The binder covers a mostly helical surface of a DUF3253 domain-containing protein from Acidobacteriaceae. One side of this surface is the face of the target's first helix, where small residues lie among charged and polar ones. The other is the end of a neighbouring helix and the loop that follows it. The binder, a minibinder of 92 residues, lays its second and third helices across both.

Target sequence: MKREESTIRATILHLLKQRGEGKTICPSEVARAIAGDTRSDWEPWMEPIRNVAAGMADEGRLQITQRGHPVNAATAKGPIRLRLP

Starting binder sequence: NQKKLKKAIGKRVKILEKLRDQYLEYMKKNGVDPERFASMFSLVNSAISFLKKKLKNPKKEVTESELEELKAILDMLIERFGKTQERVKASQ

A model of the two together, with the target as the first chain:
Amino acid sequence: MKREESTIRATILHLLKQRGEGKTICPSEVARAIAGDTRSDWEPWMEPIRNVAAGMADEGRLQITQRGHPVNAATAKGPIRLRLP
Amino acid sequence: NQKKLKKAIGKRVKILEKLRDQYLEYMKKNGVDPERFASMFSLVNSAISFLKKKLKNPKKEVTESELEELKAILDMLIERFGKTQERVKASQ
């Protein structure tokens, strides 16, 4: 569990850095990068990624957005985007 | 301490490159669709490229914290790639 958290954190930050300042990624991009592009392989990673991203946002290391607006991950419903603060 | 960490990172980059190349060859030889793993390979290739640039230019300062983060990414990729190879081979 802690190793998976470190994997997720490192992948989020690397992908955002490679994507560029001001750009976003979605959680499924992170999942596919970790587990491959077959849905049955990456889909189980979606909940852990969302949880880790929420923790990173609480720490001020990430912003979670929806339709371009910062949102609270605990209350947001539907697809989210991740970005550097 | 930082010199030992840079050496350890360099060894891991070579291991990851070898695993990547062996896996690509395996997929071609066995008819495994490489698009199943395109996102994994993209991450692997971007990480390798970034690390080679950081380690190749000794004039650029890299903090010990940055080196630890890079090592963590490499360790994760090596583990995930190895497990993915085992799973694919077992299915074929």
């Amino acid at each position: 569990m802690k190793r998976e958290e470190s994997t997720i954190r490192a992948t989020i930050l690397h992908l955002l850095k490679q994507r560029g300042e001001g750009k976003t990624i979605c959680p499924s991009e992170v999942a596919r990068a970790i587990a491959g592009d077959t849905r049955s392989d990456w889909e189980p990673w979606m909940e852990p990624i969302r949880n880790v991203a929420a923790g990173m946002a609480d720490e001020g290391r990430l912003q979670i957005t929806q339709r371009g607006h910062p949102v609270n991950a605990a209350t947001a419903k539907g697809p989210i985007r991740l970005r550097l603060p | 301490n930082q010199k030992k960490l840079k050496k350890a990172i360099g060894k891991r980059v070579k291991i990851l490159e070898k695993l990547r190349d062996q896996y690509l060859e395996y997929m071609k030889k066995n008819g495994v669709d490489p698009e199943r793993f395109a996102s994994m390979f993209s991450l692997v290739n971007s990480a390798i490229s970034f690390l080679k640039k950081k380690l190749k230019n000794p004039k650029k300062e890299v903090t010990e914290s940055e080196l630890e983060e890079l090592k963590a990414i490499l360790d994760m990729l090596i583990e995930r790639f190895g497990k993915t190879q085992e799973r694919v081979k077992a299915s074929q």

All the structures and changes in binding described here are a computer model's predictions, not experimental observations.

At the start, the binder's second helix meets the target loop, where the backbones of binder R36, A38 and S39 hydrogen bond to target D37. Binder M40 rests against target A35 and G36, binder L43 against target H14 and A33, and binder S46 hydrogen bonds to H14. On the third helix, binder I73 and M76 touch target A10 and T7, while binder E79 and R87 form salt bridges with target R3 and D41. Each step edits the binder and is compared with the current lead, initially this starting design.

The first step, S39N, is predicted to be very harmful. Binder S39, on the second helix, packs against target R32 and hydrogen bonds to target D37 through both its backbone and its side chain. With asparagine, the model cannot place the binder with confidence. An amide can also form hydrogen bonds, but it is probably too bulky to make them from where the small hydroxyl sits.

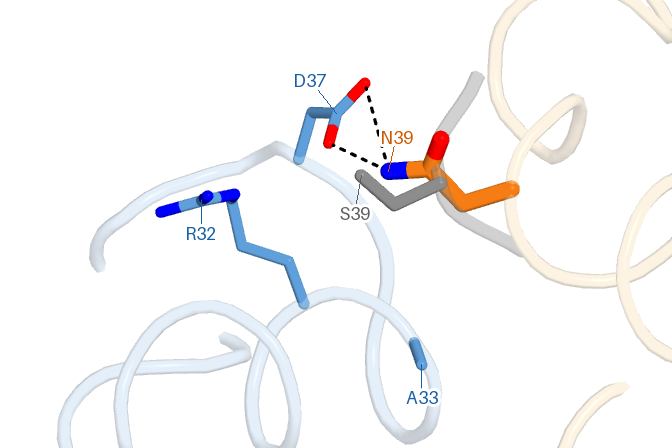
S39N beside target R32, A33 and D37, with the old side chain in gray, the new one in orange and target residues in blue. In every panel, a dashed line is a polar contact in that particular model; the description keeps to bonds found in a majority of the models.

S39Q, at the same position, also ranks far worse. Glutamine holds its amide one carbon farther out, and again no reliable complex replaces serine's contacts with target R32 and D37. Taken together, the two amides suggest that this site needs a short side chain as well as a polar one. Serine stays.

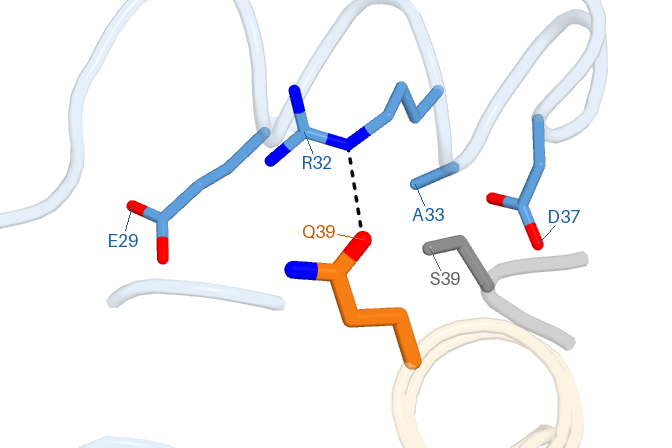
S39Q with target E29, R32, A33 and D37.

E69A, on the third helix, is predicted to strengthen binding. The glutamate has no stable partner on the target, whereas the alanine just grazes target A10. A methyl group plausibly suits this small nonpolar spot better than a carboxylate that would give up water without gaining a partner.

The interface also adjusts elsewhere. Binder F37 now packs against target G36, binder M76 reaches target I34, and binder S46 hydrogen bonds to target Q18, while binder M40 slips away from target A35 and G36. The benefit may therefore come partly from how the binder settles. E69A is carried forward in the current lead.

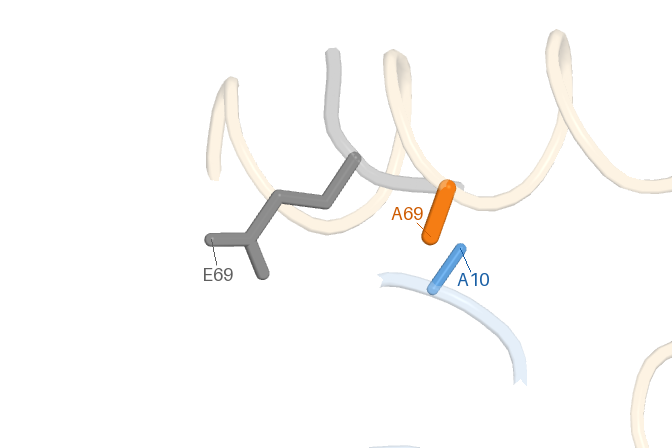
E69A next to target A10.

With R36G, the design ranks worse. Binder R36 makes a backbone-to-backbone hydrogen bond with target D37, and glycine keeps it, so the contacts do not explain the decline. Glycine's flexibility may loosen this part of the second helix, or a positive charge near the acidic loop may be missed. The edit is dropped.

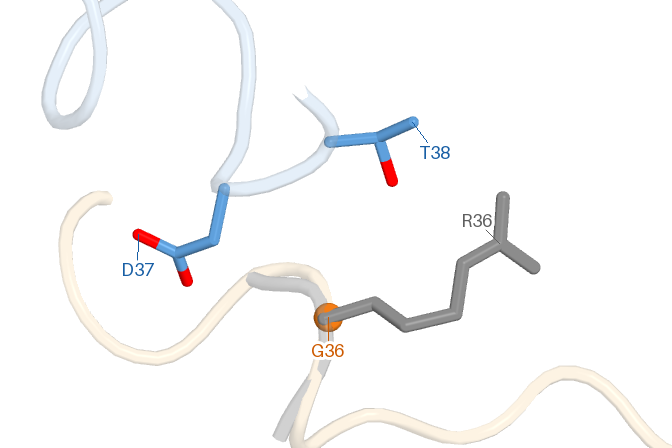
R36G alongside target D37 and T38.

The next step, L43I, is predicted to weaken binding sharply. In the current lead, binder L43 nestles against target H14, L15 and A33, bridging the two target helices. With isoleucine, the binder's position becomes uncertain. The two residues have the same size and similar hydrophobicity, so shape is the likely cause: isoleucine branches next to the backbone, while leucine branches farther out, where it can fill the gap.

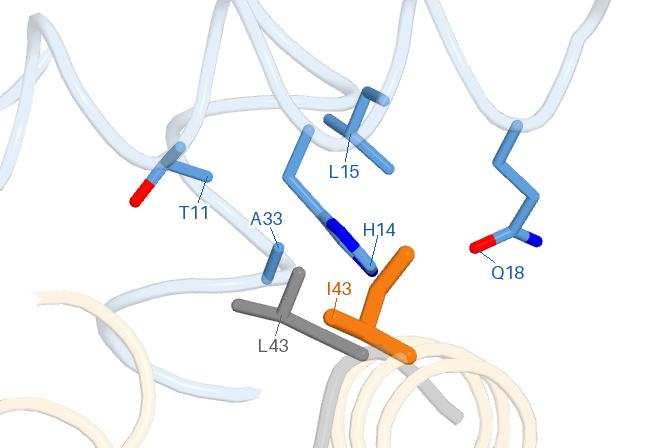
L43I among target T11, H14, L15, Q18 and A33.

L43P ranks far worse too. The packing against target H14, L15 and A33 again gives way to a complex the model cannot settle on. Proline lacks leucine's reach, and without a backbone NH it probably distorts the second helix as well. Leucine is retained.

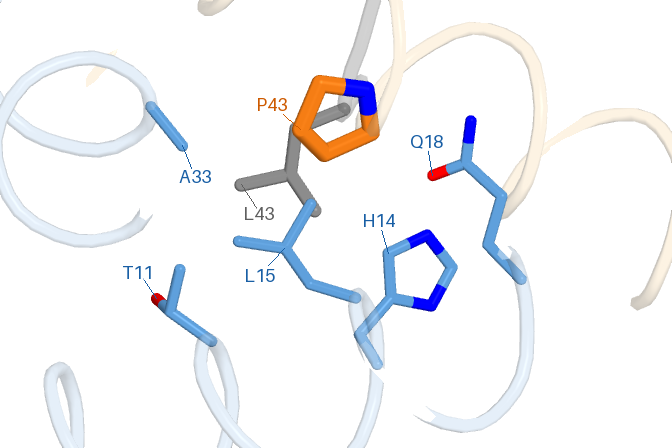
L43P with target T11, H14, L15, Q18 and A33 around it.

For F37K, the prediction is a large loss of binding. Binder F37, early in the second helix, lays its ring against target G36. Glycine has no side chain, so it leaves a flat stretch of backbone that an aromatic ring can cover. Lysine might seem a match for the nearby target D37 and D41, but it yields no dependable binding arrangement, perhaps because a flexible, charged chain cannot replace that flat surface.

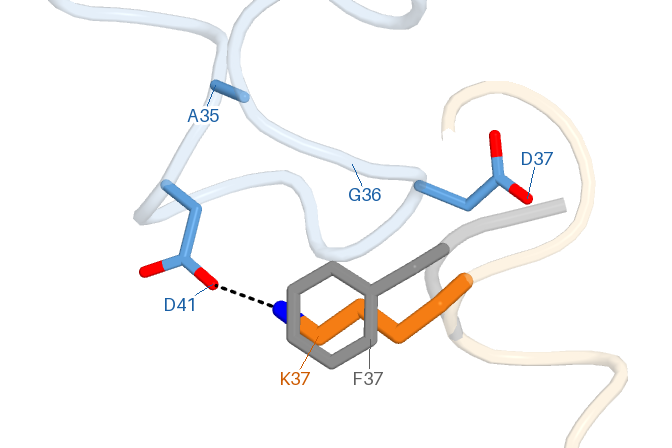
F37K near target A35, G36, D37 and D41.

F37Q is likewise predicted to be strongly harmful. The ring's contact with target G36 is given up, and the binder again has no clear placement. Since glutamine is neutral, lysine's charge is unlikely to be the whole problem. Both results point to the loss of the hydrophobic ring, which may also support the binder's own fold. Phenylalanine remains.

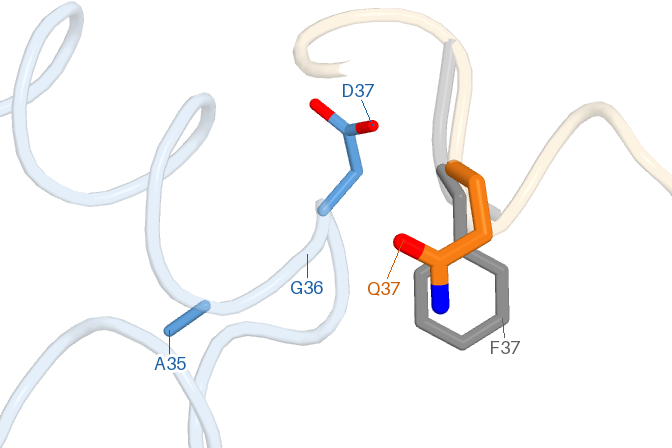
F37Q near target A35, G36 and D37.

P34L, at the beginning of the second helix, is predicted to be helpful. Neither proline nor leucine makes lasting contact with the target here, but farther along the helix binder L43 gains packing against target T11. The effect seems indirect: releasing proline's backbone constraint may let the helix sit a little differently, though the contacts cannot establish this. The current lead now carries E69A+P34L.

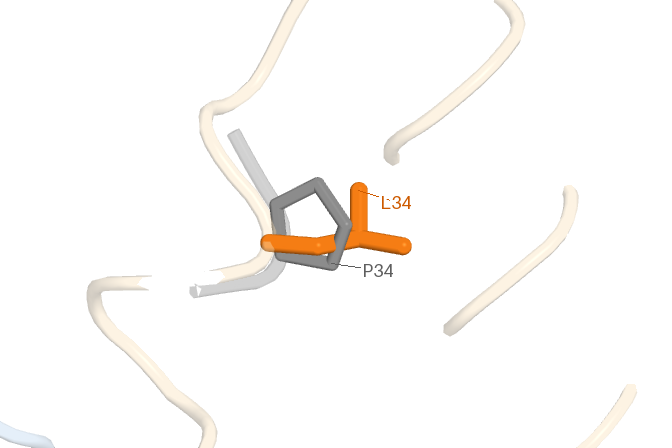
P34L, with no target residue close enough to be drawn.

The step to A47M ranks better. Binder A47, on the second helix, hydrogen bonds to target H14 through its backbone. Methionine preserves this bond and adds side-chain packing against the histidine, and binder F50 comes to rest on H14 too. A long, flexible, nonpolar side chain can mould itself to an imidazole ring that alanine is too short to cover, which likely accounts for the gain. The current lead becomes E69A+P34L+A47M.

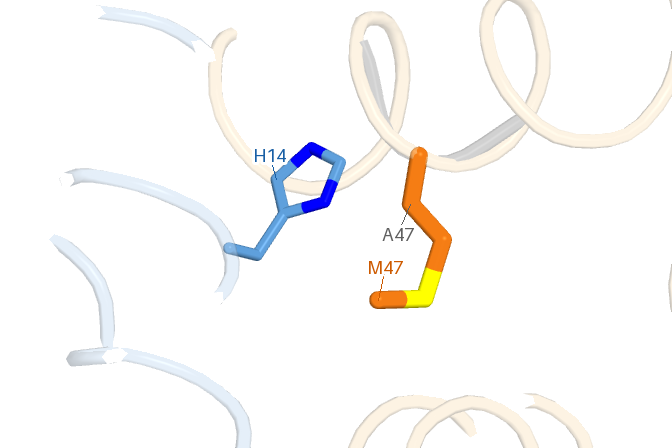
A47M against target H14.

E79R is predicted to be harmless, though it brings no gain. Binder E79, on the third helix, pairs with target R3 in the starting design but has no persistent contact in the current lead. Arginine packs against R3 while bringing two positive charges close together. These effects may cancel, or this edge of the interface may simply matter little. The current lead is unchanged.

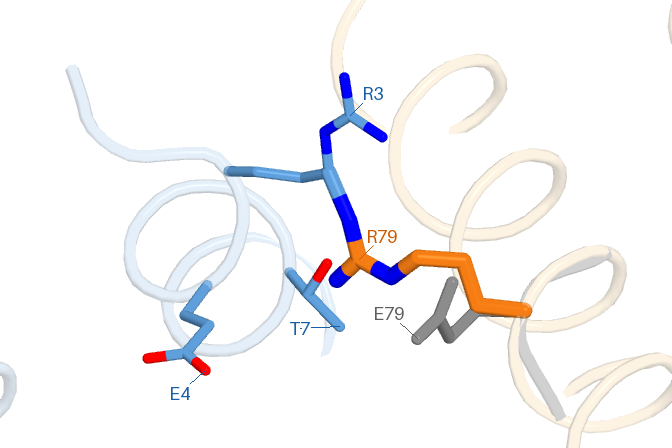
E79R with target R3, E4 and T7.

R36K ranks about level with the current lead. Lysine keeps the backbone hydrogen bond to target D37, and binder M40 regains its packing against target A35 without evident benefit. Unlike glycine, lysine preserves both positive charge and a liking for helices, so either property could explain why it is tolerated. The edit is not adopted.

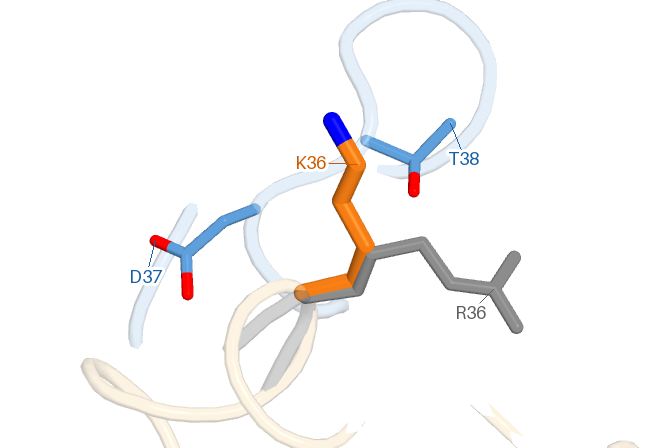
R36K alongside target D37 and T38.

M40E is predicted to weaken binding greatly. Binder M40 only brushes target R32, A33 and I34, and glutamate still brushes R32 and A33, without forming a salt bridge. Elsewhere, binder L43 gains target L15, but binder F50 loses its packing against target K17, as does binder A72 against target S6. A charge probably sits badly against this partly nonpolar helix end and shifts the binder. Light contact does not mean that a position is free to change.

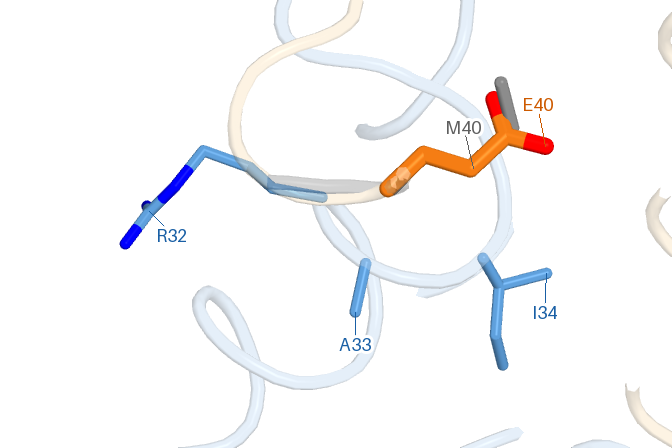
M40E facing target R32, A33 and I34.

With F50W, predicted binding is essentially unchanged. Binder F50, on the second helix, packs against target H14 and K17, and tryptophan does the same. There appears to be room for a larger ring, but it finds no new partner, and the current lead keeps phenylalanine.

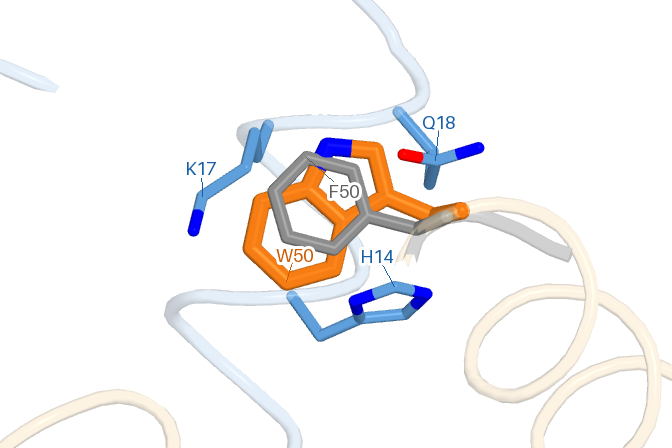
F50W beside target H14, K17 and Q18.

E79N also ranks about the same. Neither glutamate nor asparagine holds a steady contact with the target. With negative, positive and neutral side chains all faring alike, binder position 79 seems to contribute little in this design, and it is left as it is.

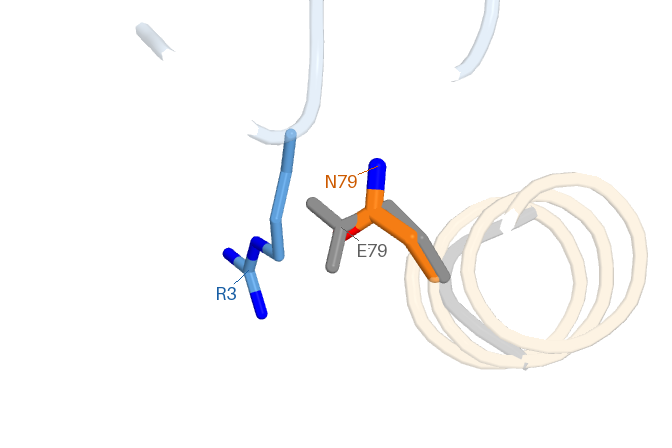
E79N near target R3.

L43R is predicted to be severely harmful. Binder L43 now packs against target T11, H14 and A33, and with arginine the model finds no convincing way to dock the binder. A long, charged side chain is presumably hard to bury here. Along with isoleucine and proline, this suggests a site that selects for leucine's shape as well as its hydrophobicity.

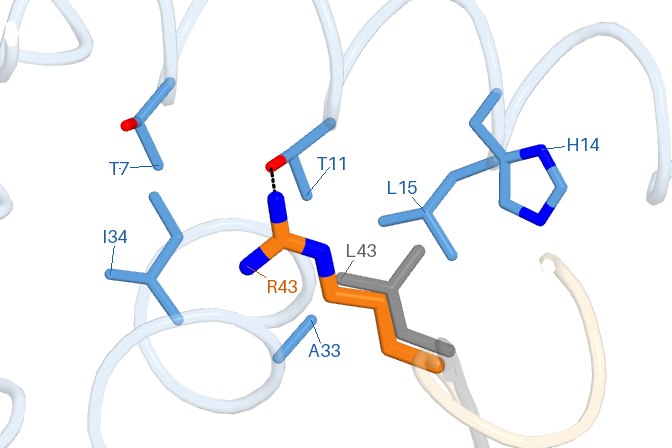
L43R among target T7, T11, H14, L15, A33 and I34.

M40Y ranks far worse, despite some added contacts. Where methionine lightly touches target R32, A33 and I34, tyrosine packs against A33, and binder R80 gains a hydrogen bond to the backbone of I34. Binder R36 takes up a salt bridge with target D41, but binder R87 loses its own, and binder A72 leaves target S6. The rigid ring may push the binder out of register. As glutamate also fares poorly, this spot seems to prefer a pliable nonpolar side chain, and methionine is kept.

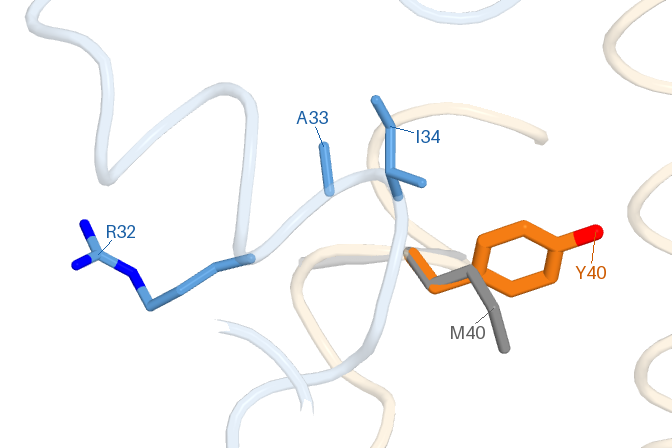
M40Y facing target R32, A33 and I34.

E66K is predicted to weaken binding by a wide margin. Binder E66, on the third helix, forms a salt bridge with target K17, whereas lysine has no stable target contact. Binder M47 also loses its hydrogen bond to target H14, and binder F50 and A72 lose their packing against target K17 and S6. New contacts of binder I73, M76 and R80, with target A10, R3 and W45 respectively, do not compensate. Turning attraction into repulsion probably displaces the binder, and the edit is discarded.

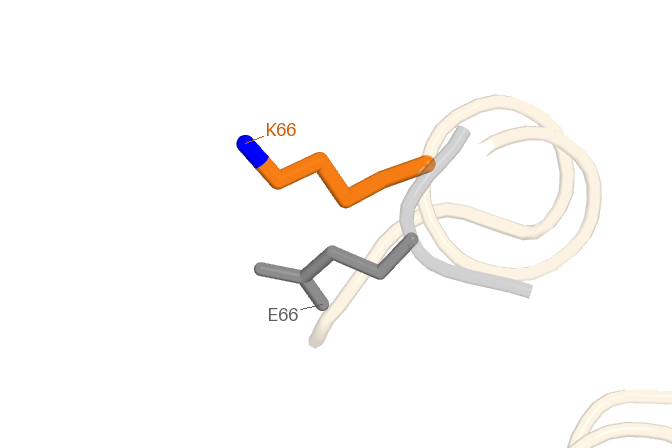
E66K, with the old binder laid onto the new pose and no target residue close enough to be drawn.

The best design overall is E69A+P34L+A47M, which ranks far better than the start and has a confidently predicted interface.

Final binder sequence: NQKKLKKAIGKRVKILEKLRDQYLEYMKKNGVDLERFASMFSLVNSMISFLKKKLKNPKKEVTESELEALKAILDMLIERFGKTQERVKASQ

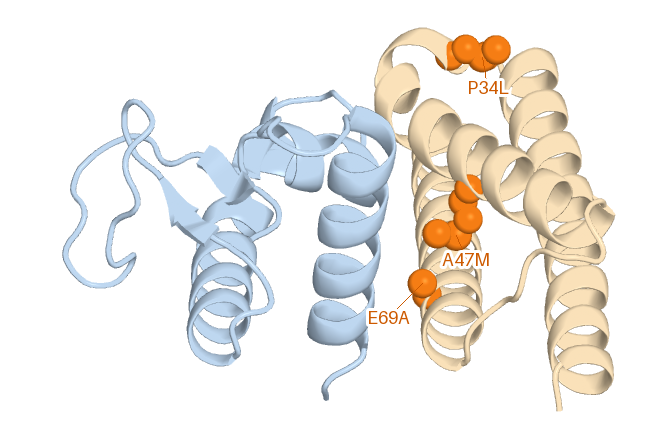
The whole final complex, with the target in pale blue, the binder in pale orange and the side chains that differ from the start as orange spheres.

For this target, the predictions favor a binder whose second helix fits both the loop and the gap between the target helices. At the loop, that means backbone hydrogen bonds from binder positions 36, 38 and 39 to target D37, a small serine at 39, phenylalanine at 37 and flexible methionine at 40. Leucine at binder position 43 fills the space among target T11, H14 and A33, while methionine at 47 and an aromatic ring at 50 cover H14, to which binder S46 hydrogen bonds. Away from the contact surface, leucine is preferred to proline at binder position 34.

On the third helix, the predictions favor glutamate at 66 opposite target K17 and alanine at 69 against target A10. Binder A72, M76, R80 and R87 complete the modelled interface at target S6, T7 and I34, A35, and D41 respectively, though they are not tested by edits. Binder position 79 tolerates varied charge, and 36 accepts arginine or lysine. The changes to avoid in the binder are glycine at 36, polar replacements at 37, larger amides at 39, a negative charge or bulky ring at 40, departures from leucine at 43, and a positive charge at 66.